Scientist: A histidine on a helix, with a binder tryptophan and phenylalanine against it, marks this site on the exodeoxyribonuclease 7 small subunit from Myxococcia. The binder is an antibody Fv.

The target sequence is MTAPDPALAPATDAAPRFEDLVGELEHIVAQLESGQLPLEKSLEAFERGMGLSKQAAAILDAAELKVEQLAGTATAPRTEPFDPR

The starting design is VH: QVQLVQSGAEVKKPGASVKVSCKASGYTSTGPSISWVRQAPGQGLEWMGVIYYGSLEMYAQKLQGRVTMTTDTSTSTAYMELRSLRSDDTAVYYCARLRRAAFDVWGQGTTVTVSS VL: DIQMTQSPSSLSASVGDRVTITCRASEDVSSWFSWYQQKPGKAPKLLIYAASTLYTGVPSRFSGSGSGTDFTLTISSLQPEDFATYYCQQSLALFTFGQGTKLEIK

Modelled complex:
């Protein structure tokens, strides 16, 4: 298994940033709470909020994985259990 | 740098429809959420509606039923169609990127003139 | 609908003056609020979002304050390039612009 290729990192200006996803989610929640949306649009906005939450979580999971890989590189990683006997 | 480039000026007769495009450059995938804002000659800014990245559209109440906003994600292009045009729809039509609950990048504007 | 009322509708000021423009929302919009600048024949430009956060590249002489219903845009030392019309906007209940404030340089 090879380490992730840094050249494949997401493009900065074209890809959604975590902070932008969270910002849009916060705004959609505020609009939902305002009571100004018809029911059909409220359901669609809620579904979009769920999608934004999933995208934000995926970015966090990828960042966590990268931190674990760097920690393993800096210290002799022991990801497989071994018999202490 | 993100840029929004709009289609050219239109001259229409009352009762016709107009469809303005807004292409977002700098996107490699789907494109941004786009709001449409118009400005009649000598008047202020009027929000028309927003389309969140290909799936959710919300329109100003006075335009409900006459406006449709769509996207083509393969080209990162948003469209605004206004139907049943009247002379008071004469305006400059802007697209703008919605980000952080604000409109941070604007297109150059498209002049639509409605006259008999 | 939330109505946004700007004051004054127009004003004249001299280079170097401190200028204040106000905006009142008909309902509490928290900090879901922005200011824009528009010069004749040009698209608007974002100045301030989230009521008080300066947008990137905007000169520090611009500042915004307020929350809820009363908001203020301040230009601490007016420059010749600040001649423009300024718009406020709420973004809590869909989106609504104020009617604009035209700033003329004496």
């Amino acid at each position: 298994m090879t380490a992730p290729d840094p050249a494949l990192a997401p493009a900065t200006d074209a890809a959604p940033r975590f902070e932008d996803l969270v910002g849009e989610l916060e705004h959609i929640v505020a609009q939902l709470e305002s009571g100004q949306l018809p029911l059909e649009k409220s359901l669609e906005a809620f579904e979009r909020g769920m999608g934004l939450s999933k995208q934000a979580a995926a970015i966090l999971d990828a960042a966590e994985l990268k931190v674990e890989q760097l920690a393993g590189t800096a210290t002799a990683p022991r990801t497989e259990p071994f018999d202490p006997r | 740098q993100v840029q929004l480039v709009q289609s050219g000026a239109e001259v229409k007769k009352p009762g016709a429809s107009v469809k303005v495009s807004c292409k977002a450059s700098g996107y490699t995938s789907t494109g941004p959420s786009i709001s449409w804002v118009r400005q009649a000659p000598g008047q202020g800014l009027e929000w028309m509606g927003v389309i969140y990245y290909g799936s959710l559209e919300m329109y100003a109440q006075k335009l409900q039923g006459r406006v449709t906003m769509t996207t083509d994600t393969s080209t990162s292009t948003a469209y605004m169609e206004l139907r049943s045009l009247r002379s008071d729809d004469t305006a400059v039509y802007y697209c703008a990127r919605l980000r952080r609950a604000a409109f941070d990048v604007w297109g150059q504007g498209t002049t639509v003139t409605v006259s008999s | 609908d939330i109505q946004m009322t700007q004051s004054p509708s127009s004003l004249s000021a001299s280079v170097g003056d401190r200028v204040t423009i106000t905006c009142r929302a008909s309902e509490d919009v928290s900090s879901w609020f922005s200011w824009y600048q528009q010069k004749p024949g040009k698209a608007p430009k974002l100045l301030i979002y989230a009521a008080s956060t300066l947008y990137t590249g905007v000169p520090s002489r611009f500042s915004g304050s307020g929350s809820g219903t009363d908001f203020t845009l301040t230009i601490s030392s007016l420059q010749p390039e600040d001649f423009a019309t300024y718009y406020c906007q709420q973004s809590l209940a869909l989106f609504t612009f104020g009617q604009g404030t035209k700033l003329e340089i004496k």

Colleague: That histidine is H27. Target residues go unprefixed, H: and L: mark the antibody's heavy and light chains, and numbering is sequential along each chain. Both the structures and the effects of the mutations are inferred from a model's predictions, not measured.

Scientist: The first round is H:Y52E + H:M58I. The tyrosine hydrogen-bonds to Q31 and leans on R48, while the methionine rests on L37. What happens?

Colleague: The variant is far less likely to bind, by the model, and the starting design remains the parent sequence. No reliable placement emerges. A glutamate near E24 may be unwelcome, but either mutation could be responsible.

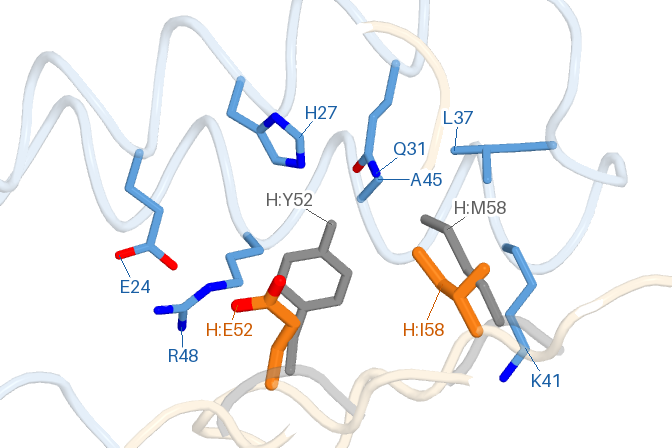
H:Y52E + H:M58I near E24, Q31, L37 and R48, with old side chains gray, new ones orange and target residues blue. In every panel, a dashed line is a polar contact in that particular model; a bond that most other predictions lack is treated as absent in the text.

Scientist: What about H:Y53L + L:L94N? The tyrosine only grazes R48, and the leucine brushes Q31 and L37.

Colleague: Predicted binding is about the same, so the parent sequence stays. H:L53 makes a backbone hydrogen bond with R48, L:N94 has no consistent contact, and L:E27 gains a hydrogen bond to Q36. Neither old side chain seems to contribute much in this pose.

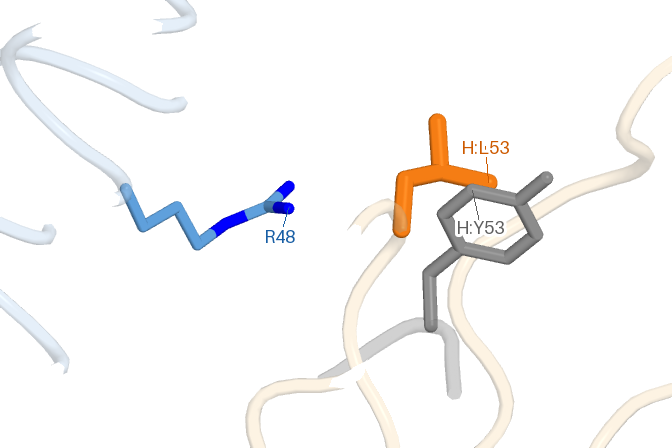
H:Y53L beside the target's R48.

Scientist: L:L92Y changes a CDR-L3 leucine lying against A30 and S34. How does it fare?

Colleague: It is predicted to bind better and becomes the parent sequence. The tyrosine covers the same residues, while H:L56 gains packing against R48 and L:L94 against L37. The interface may settle differently, but the local contacts do not explain the gain.

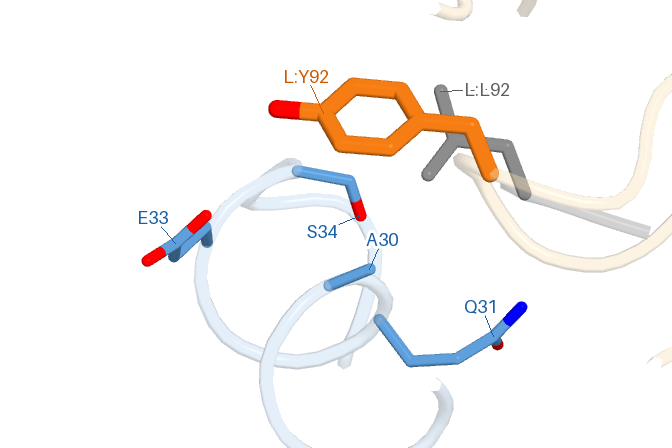
L:L92Y with A30, Q31, E33 and S34.

Scientist: Next is H:T28F + L:L94A. The threonine skims D13, and the leucine rests on L37 with a backbone hydrogen bond to Q31.

Colleague: This pair is predicted to bind worse and is dropped. H:F28 finds no lasting partner, and L:A94 keeps the Q31 bond but lies against Q36. The pose shifts: H:Y52 moves from R48 to L37, H:Y53 moves from R48 to E24 and A45, and H:L56 leaves E44. Losing the leucine's cover over L37 could prompt that slide, though the mutations are not separated.

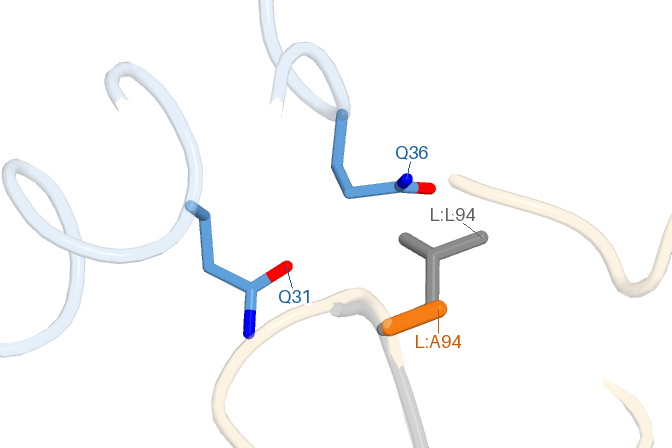
L:L94A near Q31 and Q36, with the old binder laid onto the new pose.

Scientist: And H:Y53I + H:L56P? H:Y53 has a backbone hydrogen bond with R48, and H:L56 lies across E44, A45 and R48.

Colleague: By the model, binding becomes far less likely, and the parent sequence stands. There is no trustworthy pose to read. Proline restricts the backbone and removes its amide hydrogen, so it may distort CDR-H2, although the branched isoleucine could also contribute.

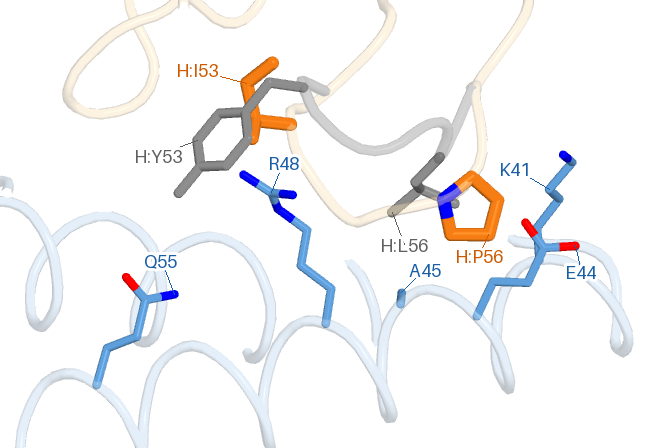
H:Y53I + H:L56P laid onto the earlier design's pose, near E44, A45, R48 and Q55.

Scientist: H:R99E reverses a charge in CDR-H3. The arginine forms a salt bridge with D20 but also sits near the positive R17.

Colleague: The reversal is predicted to bind worse, so arginine stays. Glutamate puts a negative charge beside D20, replacing attraction with repulsion. That apparently outweighs any relief near R17.

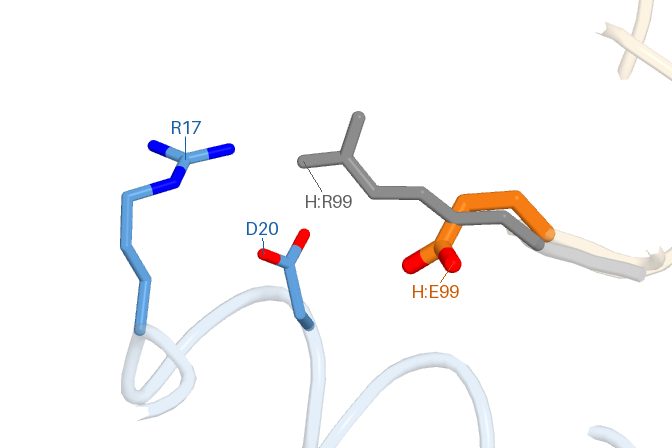
H:R99E with R17 and D20.

Scientist: How about H:T28V + H:L56W? The threonine hardly reaches D13, and the leucine spans E44, A45 and R48.

Colleague: The prediction is essentially unchanged, and neither is kept. H:V28 rests on A11, while H:W56 covers the leucine's patch and adds a hydrogen bond to E44. The patch seems to accept a larger hydrophobic group without rewarding it.

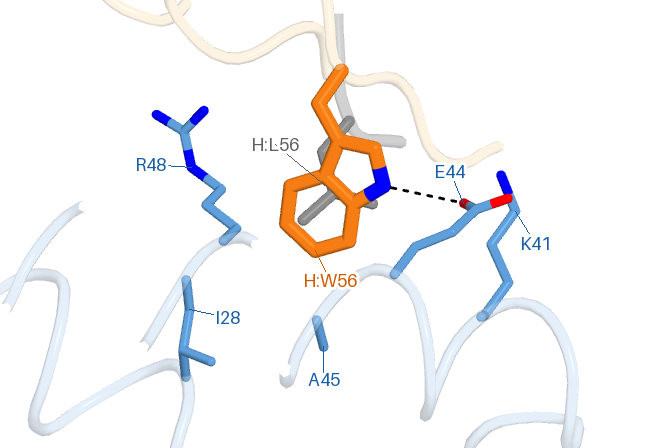
H:L56W among I28, K41, E44, A45 and R48.

Scientist: In H:G26N + L:Y92G, the heavy-chain glycine grazes D13, and the tyrosine lies on A30 and S34. What follows?

Colleague: The variant is about as likely to bind, by the model, so the parent sequence holds. H:N26 brushes T12, and L:G92 only skims A30, Q31 and S34. L:A93 and L:L94 lose their packing on Q36 and L37, and H:E57 nears the similarly charged E44. Perhaps the earlier gain owes more to removing leucine than to adding a ring.

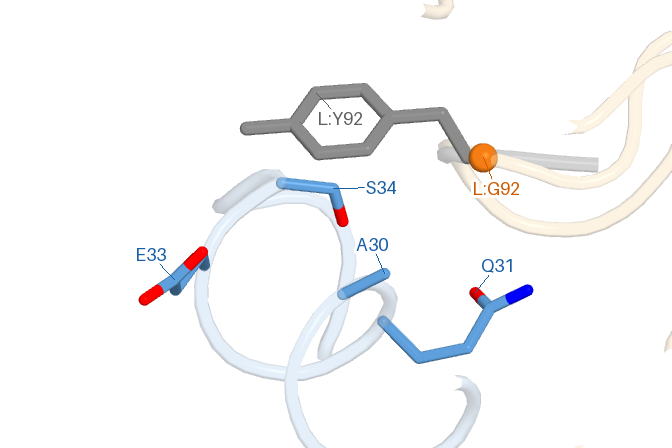
L:Y92G beside A30, Q31, E33 and S34.

Scientist: L:W32A replaces the CDR-L1 tryptophan lying over E26, H27 and A30.

Colleague: That mutation is predicted to bind far worse and is discarded. The model cannot place the antibody with confidence. A methyl group probably cannot replace the broad surface that the ring lays against this helix.

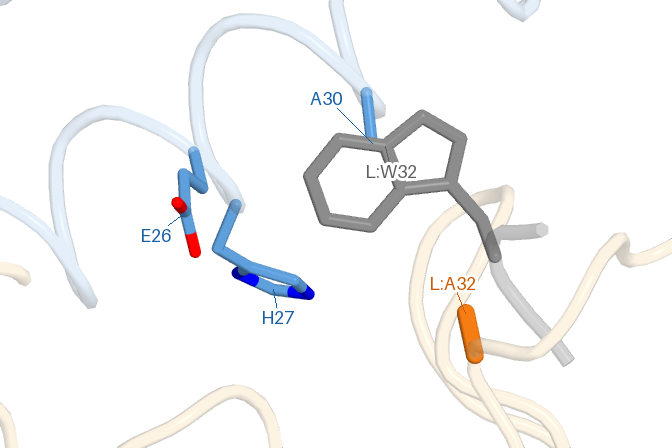
L:W32A with E26, H27 and A30.

Scientist: What does L:S91T do? The serine has backbone hydrogen bonds with H27 and Q31.

Colleague: It leaves predicted binding about level and is not adopted. Threonine keeps those bonds, though H:L56 loses its packing against R48. Bonds involving backbone can plausibly survive a small side-chain change.

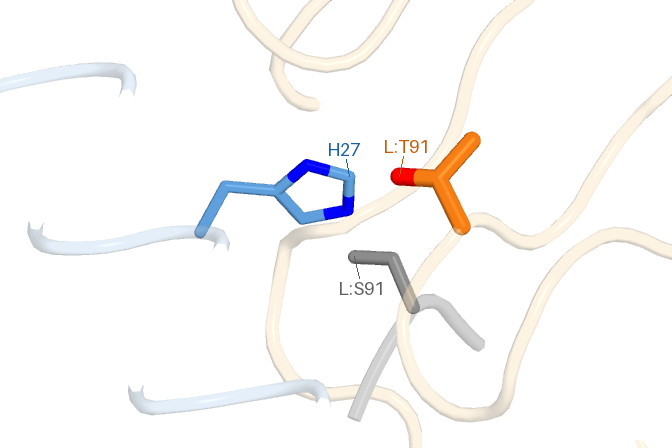
L:S91T next to H27.

Scientist: And L:Y55H, at a CDR-L2 position with no regular target contact?

Colleague: There is no real change in predicted binding, and tyrosine stays. The histidine makes no regular contact either, presumably because the position lies outside the interface.

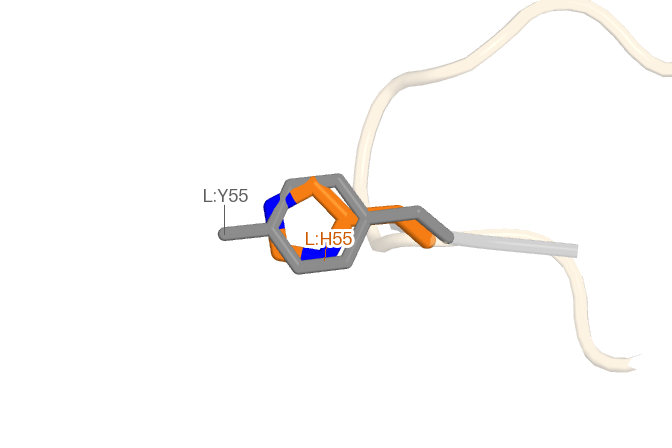
L:Y55H, with no target residue close enough to draw.

Scientist: Then comes H:S55G + L:A93G. The serine has no stable contact, and the alanine rests against Q36.

Colleague: Together they make the design more likely to bind, by the model, and both enter the parent sequence. H:G55 still has no stable contact, and L:G93 merely brushes Q31, S34 and Q36, so contacts do not explain it. Glycine's backbone freedom might let either loop sit more comfortably.

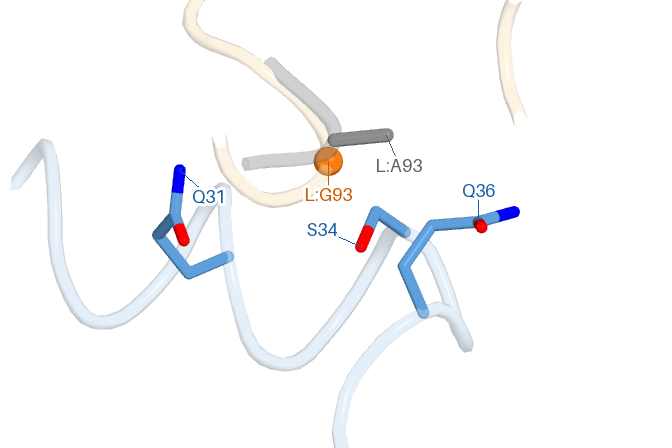
L:A93G near Q31, S34 and Q36.

Scientist: What of H:G54A + H:M58L? That glycine has no consistent partner, and the methionine sits on L37.

Colleague: The pair is predicted to bind better and is carried forward. H:A54 makes backbone hydrogen bonds with E24 and R48 and touches L52, while H:L58 lies against L37 and K41. H:S33 now hydrogen-bonds to E24, and H:Y52 leaves R48 to pack against E24 and hydrogen-bond to H27. The H:Y53 backbone bond to R48 and the H:E57 salt bridge to K41 disappear. CDR-H2 seems to reseat favorably, though neither mutation can take sole credit.

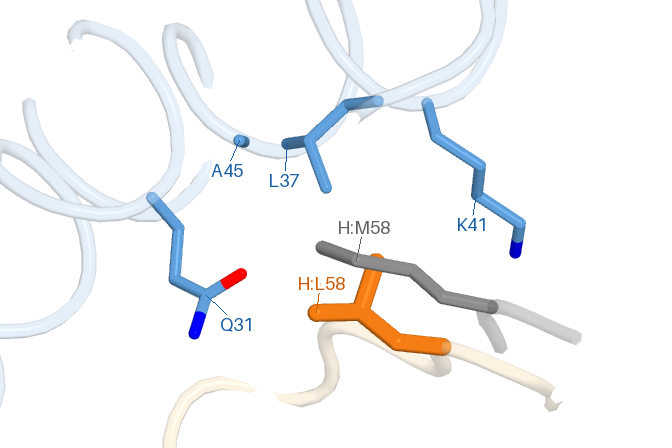
H:M58L with Q31, L37, K41 and A45.

Scientist: H:L98I + L:S91R changes a leucine that rests on H27 and the serine with backbone bonds to H27 and Q31.

Colleague: The result is far less likely to bind, by the model, and is set aside. No dependable pose appears. Since threonine is tolerated at L:91, arginine's bulk or charge beside H27 is a reasonable suspect, but the isoleucine may matter too.

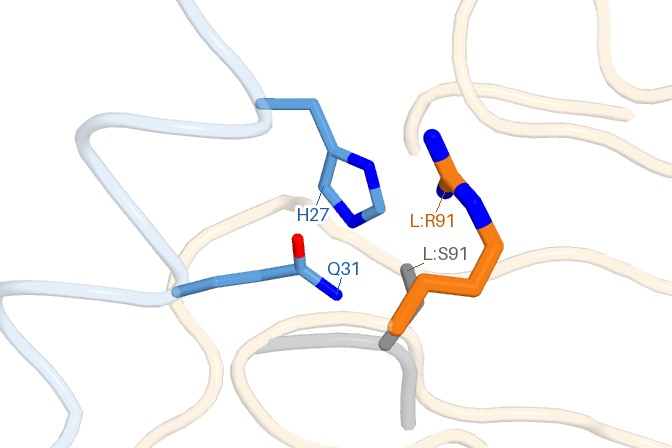
L:S91R beside H27 and Q31.

Scientist: How does L:W32Y go? The tryptophan still covers E26, H27 and A30.

Colleague: It is predicted to bind about equally well, and the parent sequence keeps tryptophan. Tyrosine holds H27 and A30 while giving up E26. Set against the alanine result, this suggests that an aromatic face over H27 and A30 is what counts.

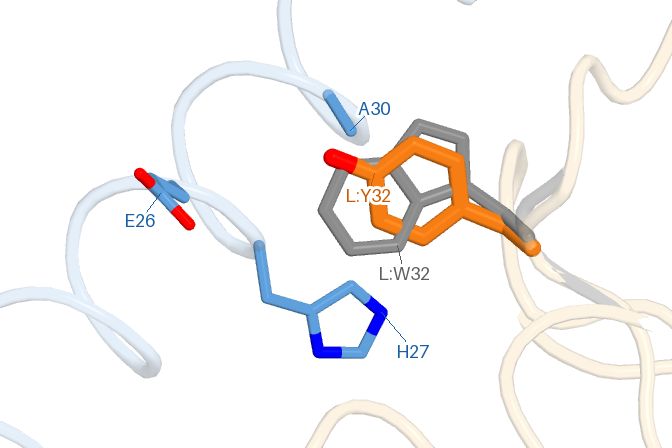
L:W32Y with E26, H27 and A30.

Scientist: Consider H:R99K + L:Y92N. The arginine pairs with D20, and the tyrosine lies along A30, E33 and S34, with a backbone hydrogen bond to Q31.

Colleague: Modelled binding hardly moves, so neither is retained. Lysine preserves the D20 salt bridge, and asparagine only grazes A30, Q31 and S34. Positive charge appears sufficient at H:99, and the ring at L:92 again looks dispensable.

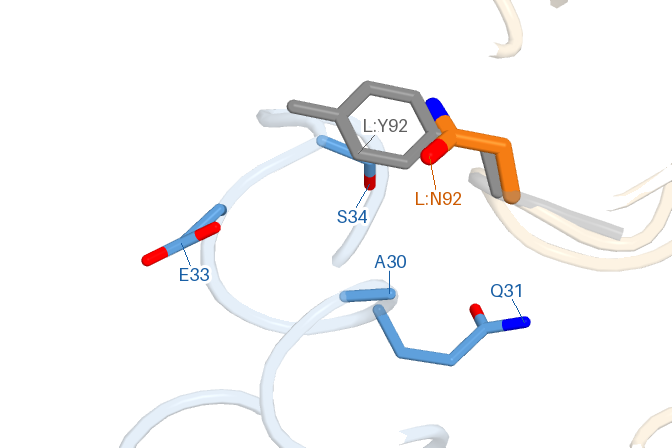
L:Y92N near A30, Q31, E33 and S34.

Scientist: And H:Y53L + H:A54Y? H:Y53 now nestles against P16, L21 and L52, with a hydrogen bond to Q55 and a backbone one to E24. H:A54 touches L52 and has backbone bonds with E24 and R48.

Colleague: This variant is predicted to bind far worse and is rejected. H:L53 has no stable contact, and H:Y54 scarcely reaches R48. H:S33 loses its bond to E24, and H:Y52 loses its E24 packing and H27 bond. A bulky residue at H:54 may push the loop away. H:Y53L looks harmless in the earlier round, but the tyrosine now has much more to lose.

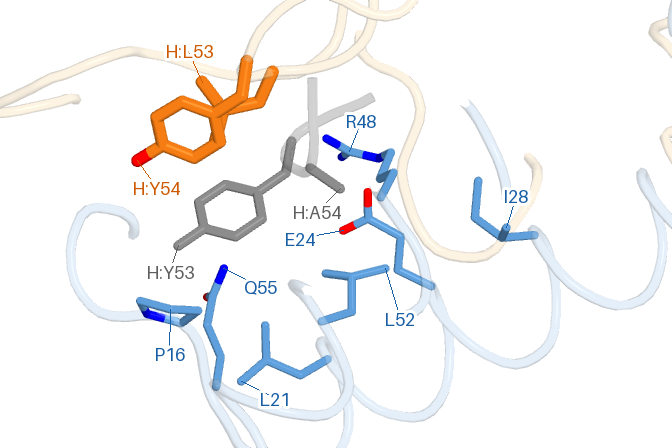
H:Y53L + H:A54Y among P16, L21, E24, R48, L52 and Q55.

Scientist: Which design comes out best overall?

Colleague: The one carrying H:G54A + H:S55G + H:M58L + L:L92Y + L:A93G. It is predicted to bind far better than the start, with a confidently modelled interface.

Its sequence is VH: QVQLVQSGAEVKKPGASVKVSCKASGYTSTGPSISWVRQAPGQGLEWMGVIYYAGLELYAQKLQGRVTMTTDTSTSTAYMELRSLRSDDTAVYYCARLRRAAFDVWGQGTTVTVSS VL: DIQMTQSPSSLSASVGDRVTITCRASEDVSSWFSWYQQKPGKAPKLLIYAASTLYTGVPSRFSGSGSGTDFTLTISSLQPEDFATYYCQQSYGLFTFGQGTKLEIK

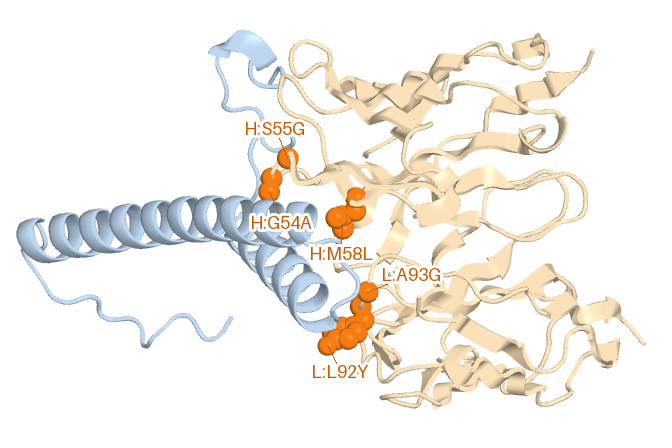
The whole final complex, with the target pale blue, the binder pale orange and side chains that differ from the start as orange spheres.

Scientist: So what does this target want from a binder?

Colleague: The predictions favor enclosing H27, here with H:Y52, H:L98, H:A101, L:F95 and an aromatic ring at L:32, either tryptophan or tyrosine. Beside them, a small residue at L:91 preserves backbone bonds to H27 and Q31. D20 calls for arginine or lysine at H:99.

In CDR-H2, they favor tyrosine at H:53 against P16, L21 and L52, and a small alanine at H:54 near E24 and R48. Leucine or tryptophan suits H:56 over E44, A45 and R48, and leucine suits H:58 by L37. These preferences come from paired mutations, so they are less certain, as are the glycines at H:55 and L:93. L:92 accepts several residues, with tyrosine favored over leucine.

They argue against a negative charge facing D20 and against stripping the ring from L:32. With the same caution about pairs, they also disfavor glutamate at H:52, bulk at H:54, proline at H:56, arginine at L:91 and alanine at L:94.